# Designing a minibinder for an archaeal DUF59 protein

A surface that mixes hydrocarbon with polar groups makes competing demands on a binder. Nonpolar side chains are best covered closely, while hydroxyls and charges must find partners or stay in water. The target here, a DUF59 domain-containing protein from an archaeon, presents such a mixture on a largely helical face. The structures and binding outcomes described below all come from computational prediction, not from experiment.

Target sequence: MATSEQTLQKIKETPYPRPLYAIAIEIKADWKNPSIHAVPYLDVLAVLPSIDSQYGLDSGSTIVVYFLSNALTWRGETARRIKEELNKMLKEVGEIDRVSTSVY

Starting binder, 85 residues: SSPLSEEEERLMRELYEILAEAAAEAGDPDGITPEDVRRLLREMRKLMGASSGVSFLRAVVTHARTNPELREFLRELARFLREAQ

Here is the predicted structure of the unmutated complex.
């Protein structure tokens, strides 16, 4: 049992919603040779707390969309699970925005 | 011996100072040591592969200055690694 496996297990055990930087660590650990087109967005995810955060002119949700659009070649059980997790976050941000708009 | 570059040493020291101040503010009696930070960064490099480097460390330090959740995450991971030895 390597310390890296213990570290990844602790990160995986973080309750949803996990901070984006924790998710990014797991992505980098699983996707050993990420597409060069995904790397810039993955590096930004690695320093964002949430999908609602700002990175320059882009929201965290925009960075997540860019990452996912460039991660089509990332495959496997971990990839499937994390893509589902990120898509769930995107859906919830859209649902929150629709609810907020209807209240005002 | 091939020590860390001046920039890497400065960034590691700055991260240590950021996390140590956060531990003090949280009332953490065990605190954070420079060795905790070195161990944390070694583990991050193993998990992230060769792509982790000075630019990643620079980004982490930059964002840790203003992001309390990132500071707490890094402190918790450093403590976990200390206890896992």
């Amino acid at each position: 049992m390597a310390t890296s496996e213990q570290t990844l297990q602790k990160i995986k055990e973080t309750p949803y919603p996990r901070p984006l930087y924790a998710i990014a660590i797991e992505i980098k650990a699983d996707w050993k040779n990420p597409s060069i087109h995904a790397v810039p967005y993955l590096d930004v995810l690695a320093v964002l707390p949430s999908i609602d955060s700002q990175y320059g002119l882009d929201s965290g949700s925009t960075i997540v969309v860019y990452f996912l659009s460039n991660a089509l070649t990332w495959r496997g059980e971990t990839a499937r699970r994390i893509k589902e997790e990120l898509n769930k976050m995107l859906k919830e941000v859209g649902e929150i925005d629709r609810v907020s708009t209807s209240v005002y | 011996s091939s020590p860390l570059s001046e920039e890497e040493e400065r960034l590691m020291r700055e991260l240590y100072e950021i996390l140590a101040e956060a531990a003090a503010e949280a009332g953490d009696p065990d605190g954070i040591t420079p060795e905790d930070v070195r161990r944390l960064l070694r583990e991050m490099r193993k998990l992230m592969g060769a792509s982790s480097g000075v630019s990643f460390l620079r980004a982490v330090v930059t964002h840790a200055r203003t992001n309390p959740e990132l500071r707490e995450f890094l402190r918790e991971l450093a403590r976990f690694l200390r206890e896992a030895q």

Each step edits the current lead, initially the starting binder, and is judged against it. Edited residues always belong to the binder.

1. Glu69Leu/Leu81His changes the fourth helix, where the backbone of Glu69 hydrogen-bonds to target Tyr21 and Leu81 grazes target Thr3 and Thr7. The variant ranks worse, and the starting binder remains the lead. No reliable binding arrangement emerges, so the cost cannot be assigned to either edit.

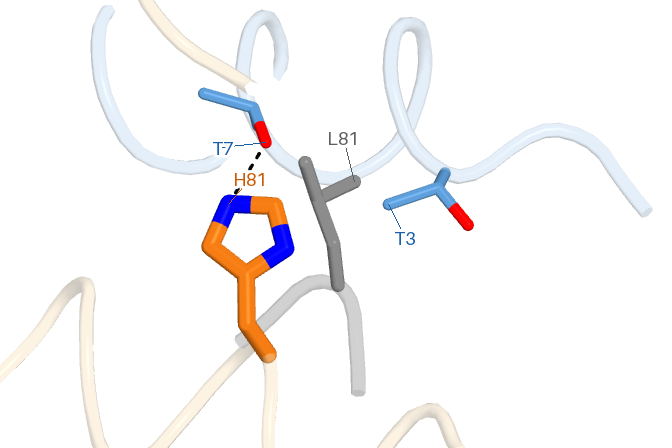
Leu81His beside target Thr3 and Thr7, with the old side chain in gray, the new one in orange and target residues in blue. Dashes in these pictures mark polar contacts in a single prediction; some don't hold up in repeat predictions, and the text doesn't count them.

2. Glu43Tyr/Phe80Met replaces two contact residues. Glu43, in the second helix, lies against target Thr3, Ser4 and Thr7 and hydrogen-bonds to both the side chain and backbone of Ser4; Phe80, in the fourth, rests on target Gln6 and Lys10. This pair ranks worse and is dropped. Its placement is uncertain, but a phenol may be a poor substitute for a carboxylate at this polar start of a target helix.

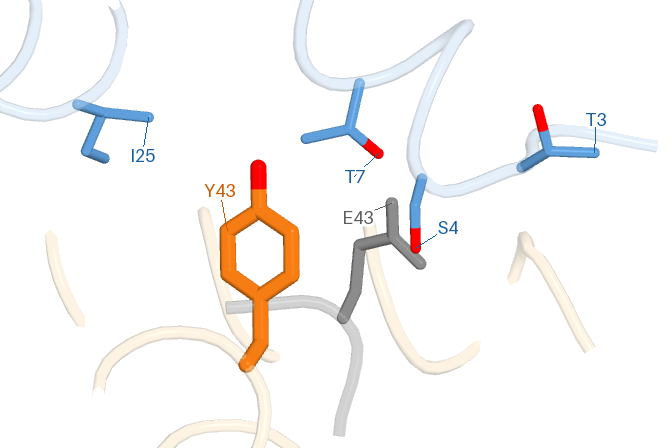
Glu43Tyr with target Thr3, Ser4, Thr7 and Ile25.

3. Glu43Trp/Phe80Met alters the same positions, exchanging the partner of target Ser4 for an indole. It ranks worse than the current lead, with no dependable docking. Tryptophan cannot accept hydrogen bonds as glutamate does, although the shared Phe80Met could equally explain both results.

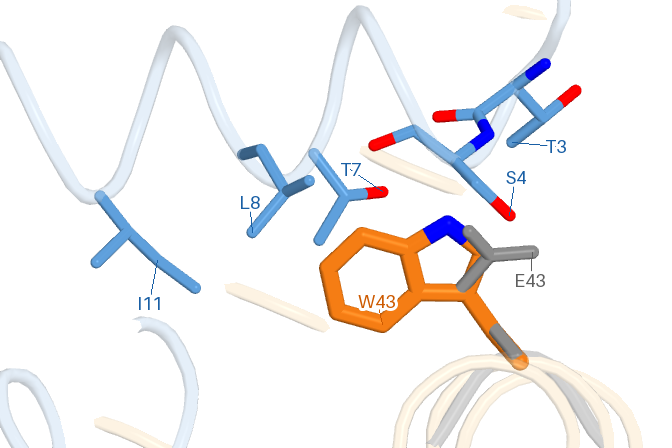
Glu43Trp near target Thr3, Ser4, Thr7, Leu8 and Ile11, with the variant overlaid on the earlier design's pose.

4. Phe73Val shrinks a fourth-helix residue that covers target Tyr21, Ala22 and Ile25. The edit ranks worse and is discarded. The model no longer settles on a complex, probably because valine is too short to span this nonpolar patch.

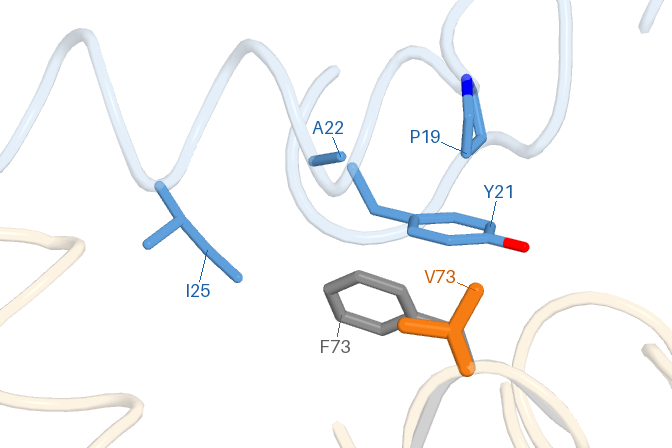
Phe73Val near target Pro19, Tyr21, Ala22 and Ile25, with the variant overlaid on the earlier design's pose.

5. Ala59Asn/Phe73Ile changes a third-helix alanine that brushes target Val47, along with the same ring over Tyr21, Ala22 and Ile25. Again the variant ranks worse, and its position is unresolved. Asn59 may contribute, but together with step 4 the result suggests that a branched aliphatic chain cannot replace the broad aromatic face.

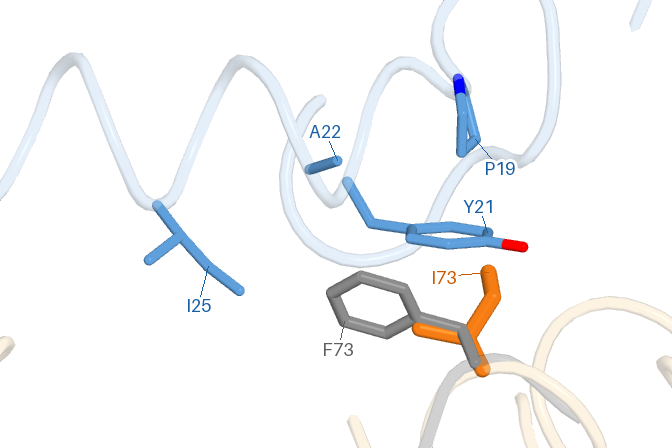
Phe73Ile near target Pro19, Tyr21, Ala22 and Ile25, with the variant overlaid on the earlier design's pose.

6. Leu81Phe enlarges the residue that only skims target Thr3 and Thr7. It ranks worse, leaving the lead unchanged. No trustworthy pose is found, and such slight contacts explain little. Like histidine in step 1, a ring may fit poorly where leucine packs within the binder.

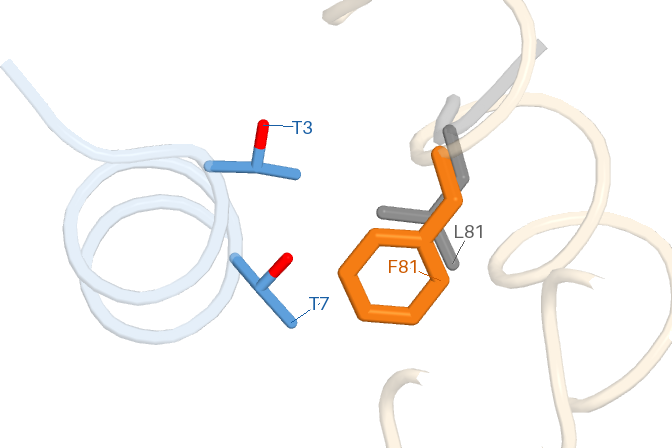
Leu81Phe near target Thr3 and Thr7, with the variant overlaid on the earlier design's pose.

7. Leu47Ile/Glu69Pro acts on separate parts of the site. Leu47, in the second helix, touches target Ser4, Thr7, Leu8 and Ile25, while Glu69 offers its backbone to target Tyr21. The variant ranks far better and becomes the current lead. Ile47 keeps Ser4 and Thr7, reaches target Ala29 and makes a backbone hydrogen bond to target Lys32. Pro69 retains the Tyr21 bond and meets target Pro49. Binder Ser51 and Phe56 now engage target Lys28, although Glu43 loses Thr7 and the Ser4 side-chain bond. Proline may stiffen the start of its helix while isoleucine reseats the second helix, but their shares cannot be separated.

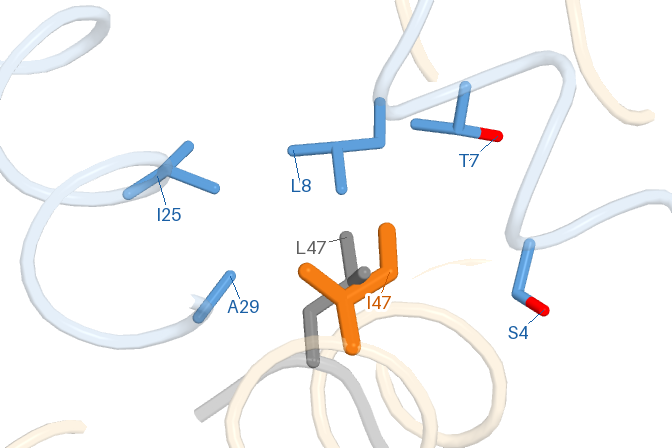
Leu47Ile with target Ser4, Thr7, Leu8, Ile25 and Ala29.

8. Ile47Val/Met48Lys changes neighbours in the second helix. Ile47 contacts target Ser4, Thr7, Ala29 and Lys32, and Met48 lies on target Ile25 and Lys28. The pair ranks far worse and is set aside, with no credible complex predicted. Valine removes packing surface and lysine puts a positive charge near Lys28; either could be responsible.

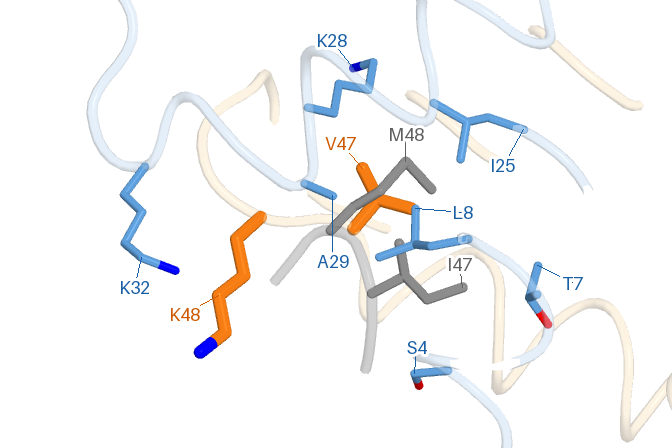
Ile47Val/Met48Lys with target Ser4, Thr7, Leu8, Ile25, Lys28, Ala29 and Lys32.

9. Glu43Gln/Leu70Asn introduces two amides. Glu43 touches target Thr3 and bonds to the Ser4 backbone, and Leu70, in the fourth helix, packs against target Tyr21 and Val47. The result ranks far worse, so the lead stands. Gln43 bonds to Ser4 and touches Thr7, but Asn70 makes no lasting contact. The binder shifts, losing the bonds from Ile47 to target Lys32 and from Ser51 to target Lys28. Loss of the nonpolar bridge at position 70 is a plausible cause.

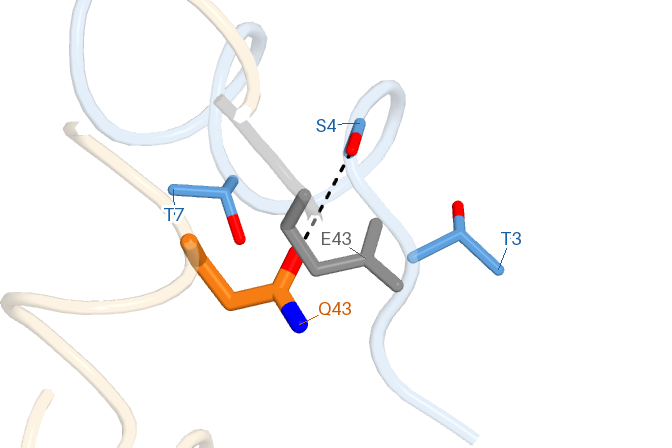
Glu43Gln with target Thr3, Ser4 and Thr7.

10. His63Met/Leu77Met replaces a third-helix histidine lying against target Val47 and Tyr55 and a fourth-helix leucine on target Lys10. This variant ranks far worse and is not kept. Met77 adds target Thr7, but Met63 holds only Val47. Binder Asn67 gains target Pro49 while losing its hydrogen bond to the Val47 backbone. The imidazole may organize this corner in a way that a flexible thioether cannot, though neither edit is tested alone.

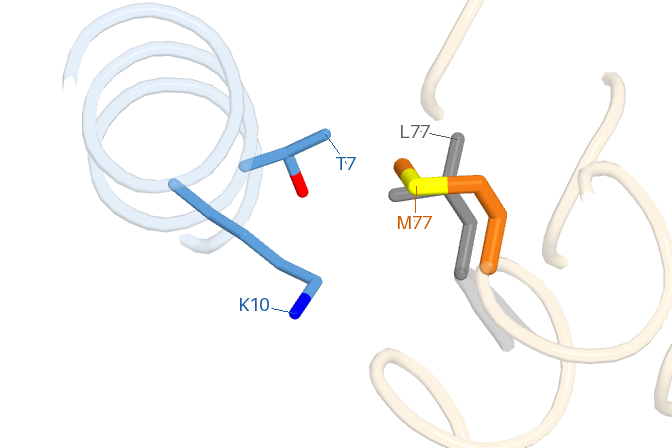
Leu77Met with target Thr7 and Lys10.

11. Ser51Arg changes a third-helix residue that touches target Lys28 and hydrogen-bonds to it through the backbone. Ranking far better, the variant takes over as the current lead. Arg51 itself has no persistent target contact. Elsewhere, binder Ile47 gains target Leu8, Pro69 packs against Tyr21, and Phe56 gains Ile25 while leaving Ala46. The benefit therefore seems indirect, perhaps arising because arginine favors helical structure and helps seat the nonpolar side chains.

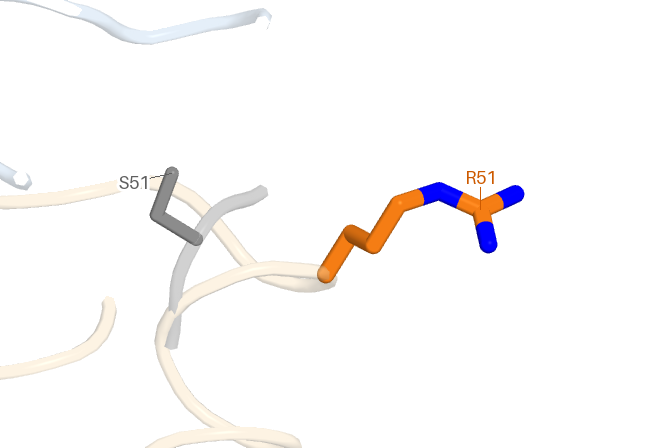
Ser51Arg, with the earlier binder overlaid on the variant's pose and no target residue near enough to draw.

12. Gly27Ala/Met44Leu alters a loop glycine with no regular target contact and a second-helix methionine on target Ile25. The ranking is about the same, and the edits are not adopted. Leu44 still covers Ile25, suggesting that either nonpolar chain serves. Binder Ser52 gains target Lys28 and Phe56 regains Ala46, while Ile47 loses Leu8.

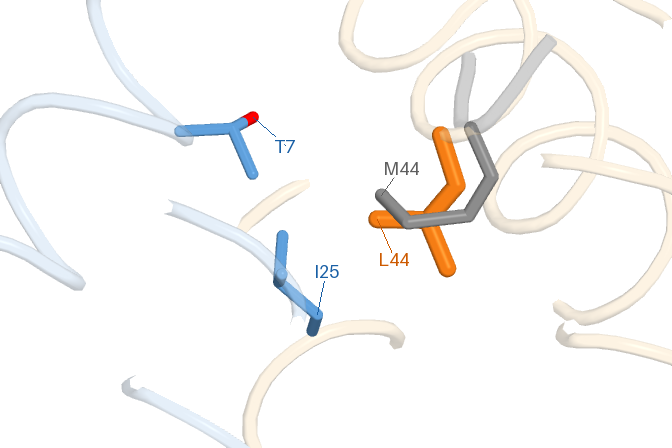
Met44Leu with target Thr7 and Ile25.

13. Asn67His/Phe73His replaces the loop asparagine bonded to the backbone of target Val47 and the ring covering target Tyr21, Ala22 and Ile25. It ranks far worse and is rejected, with no well-defined binding mode. The smaller, polar imidazole probably suits that patch poorly, and His67 may also fail to reproduce the amide's hydrogen bond.

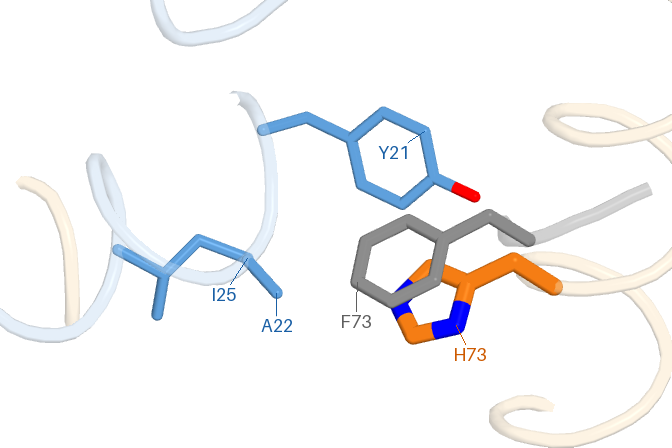
Phe73His with target Tyr21, Ala22 and Ile25.

14. Lys46Glu reverses a charge in the second helix, at a position without sustained target contact. The variant ranks level with the current lead, which is retained. Glu46 likewise stays free of the target, and a new hydrogen bond from binder Glu43 to target Thr7 brings no clear benefit. Charge here appears to matter little.

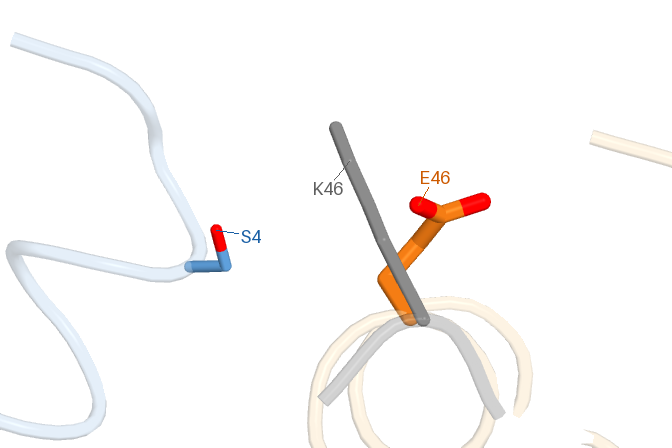
Lys46Glu near target Ser4.

15. Val60Ile/Phe80Val enlarges a third-helix residue that lightly touches target Ala46 and Val47, and shrinks the ring now lying across target Gln6, Thr7 and Lys10. The combination ranks far worse and is abandoned. Its docking is uncertain; crowding at position 60 and lost coverage at position 80 are both possible explanations.

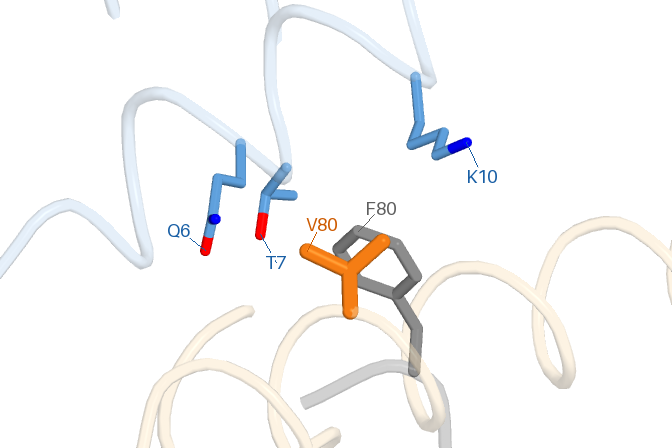
Phe80Val with target Gln6, Thr7 and Lys10.

16. Ala64Val adds bulk to a third-helix residue with no stable target contact. The ranking hardly moves, and the lead keeps its alanine. Val64 makes no lasting contact either, so the added methyl groups apparently neither help nor obstruct.

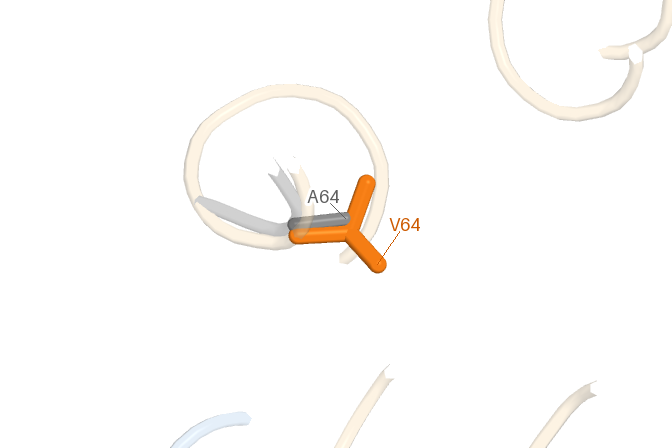
Ala64Val, with no target residue near enough to draw.

17. Lys46Asn/Val60Leu changes the noncontacting lysine and the valine at the edge of target Ala46 and Val47. This design ranks far worse and goes no further. The model cannot place it with confidence. Since position 46 tolerates charge reversal, suspicion falls on Leu60: here and in step 15, a larger side chain may overfill a tight space.

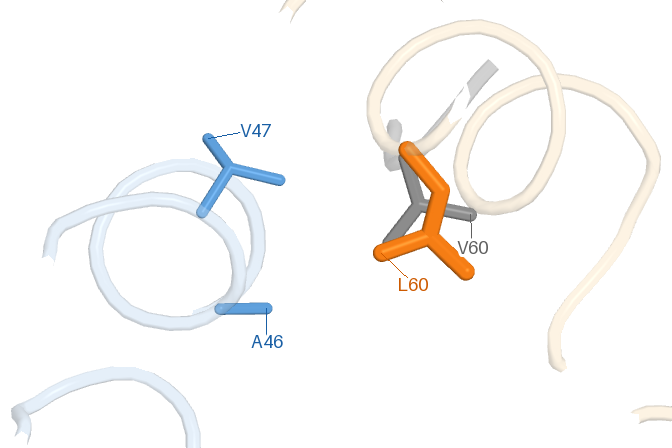
Val60Leu with target Ala46 and Val47.

18. Leu70Thr/Phe80Met replaces the leucine between target Tyr21 and Val47 and the phenylalanine over target Gln6, Thr7 and Lys10. The variant ranks far worse, and the lead is unchanged. Met80 preserves those contacts, whereas Thr70 falls away from the target. The binder moves, with His63 losing target Val47 and Tyr55 and Ile47 losing Ala29. The resemblance to step 9 points to position 70, although Met80 is not cleared.

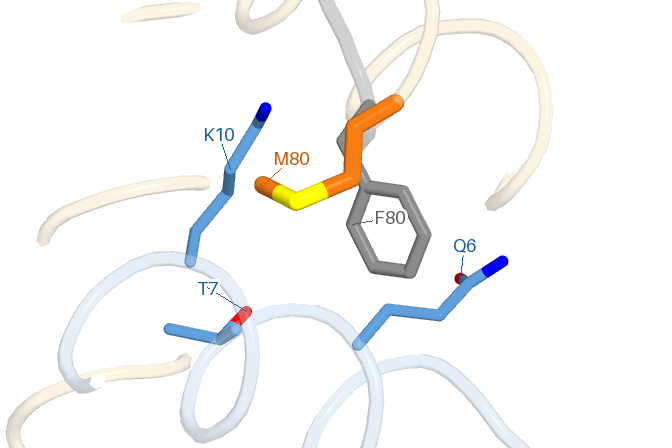
Phe80Met near target Gln6, Thr7 and Lys10, with the earlier binder overlaid on the variant's pose.

The best design overall comes from step 11 and carries Leu47Ile/Ser51Arg/Glu69Pro. It ranks far better than the starting binder, and its interface is predicted with confidence.

Final sequence: SSPLSEEEERLMRELYEILAEAAAEAGDPDGITPEDVRRLLREMRKIMGARSGVSFLRAVVTHARTNPPLREFLRELARFLREAQ

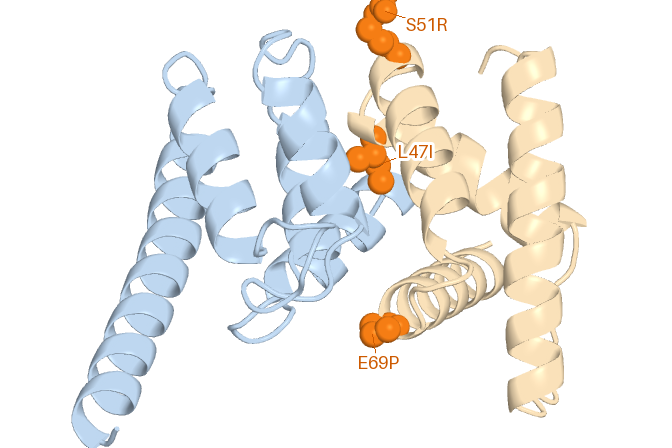
The whole final complex, with the target in pale blue, the binder in pale orange and side chains that differ from the start as orange spheres.

The predictions favor a nonpolar centre over target Tyr21, Ala22, Ile25 and Val47, supplied by a broad aromatic ring at binder position 73 and leucine at 70, with methionine or leucine at 44. Binder Met48 and Phe56 extend this cover to target Lys28. Along the target's first helix, binder Ile47 meets Ser4, Thr7 and Leu8, while Leu77 and Phe80 lie against Lys10. Ile47 and Pro69 are favored as a pair, and Arg51 appears to help without directly holding the target.

Around this centre, the modelled interface uses well-placed polar groups: binder Glu43 to the target's Ser4 backbone, Ser55 to Asp43, His63 to Tyr55 and Asn67 to the Val47 backbone. Positions 46 and 64 tolerate some change without gain.

Single edits argue against shrinking Phe73 or placing phenylalanine at 81. Less directly, paired edits argue against short polar residues at 70, extra bulk at 60, aromatic rings at 43, valine at 47 together with lysine at 48, and replacing His63 or Phe80.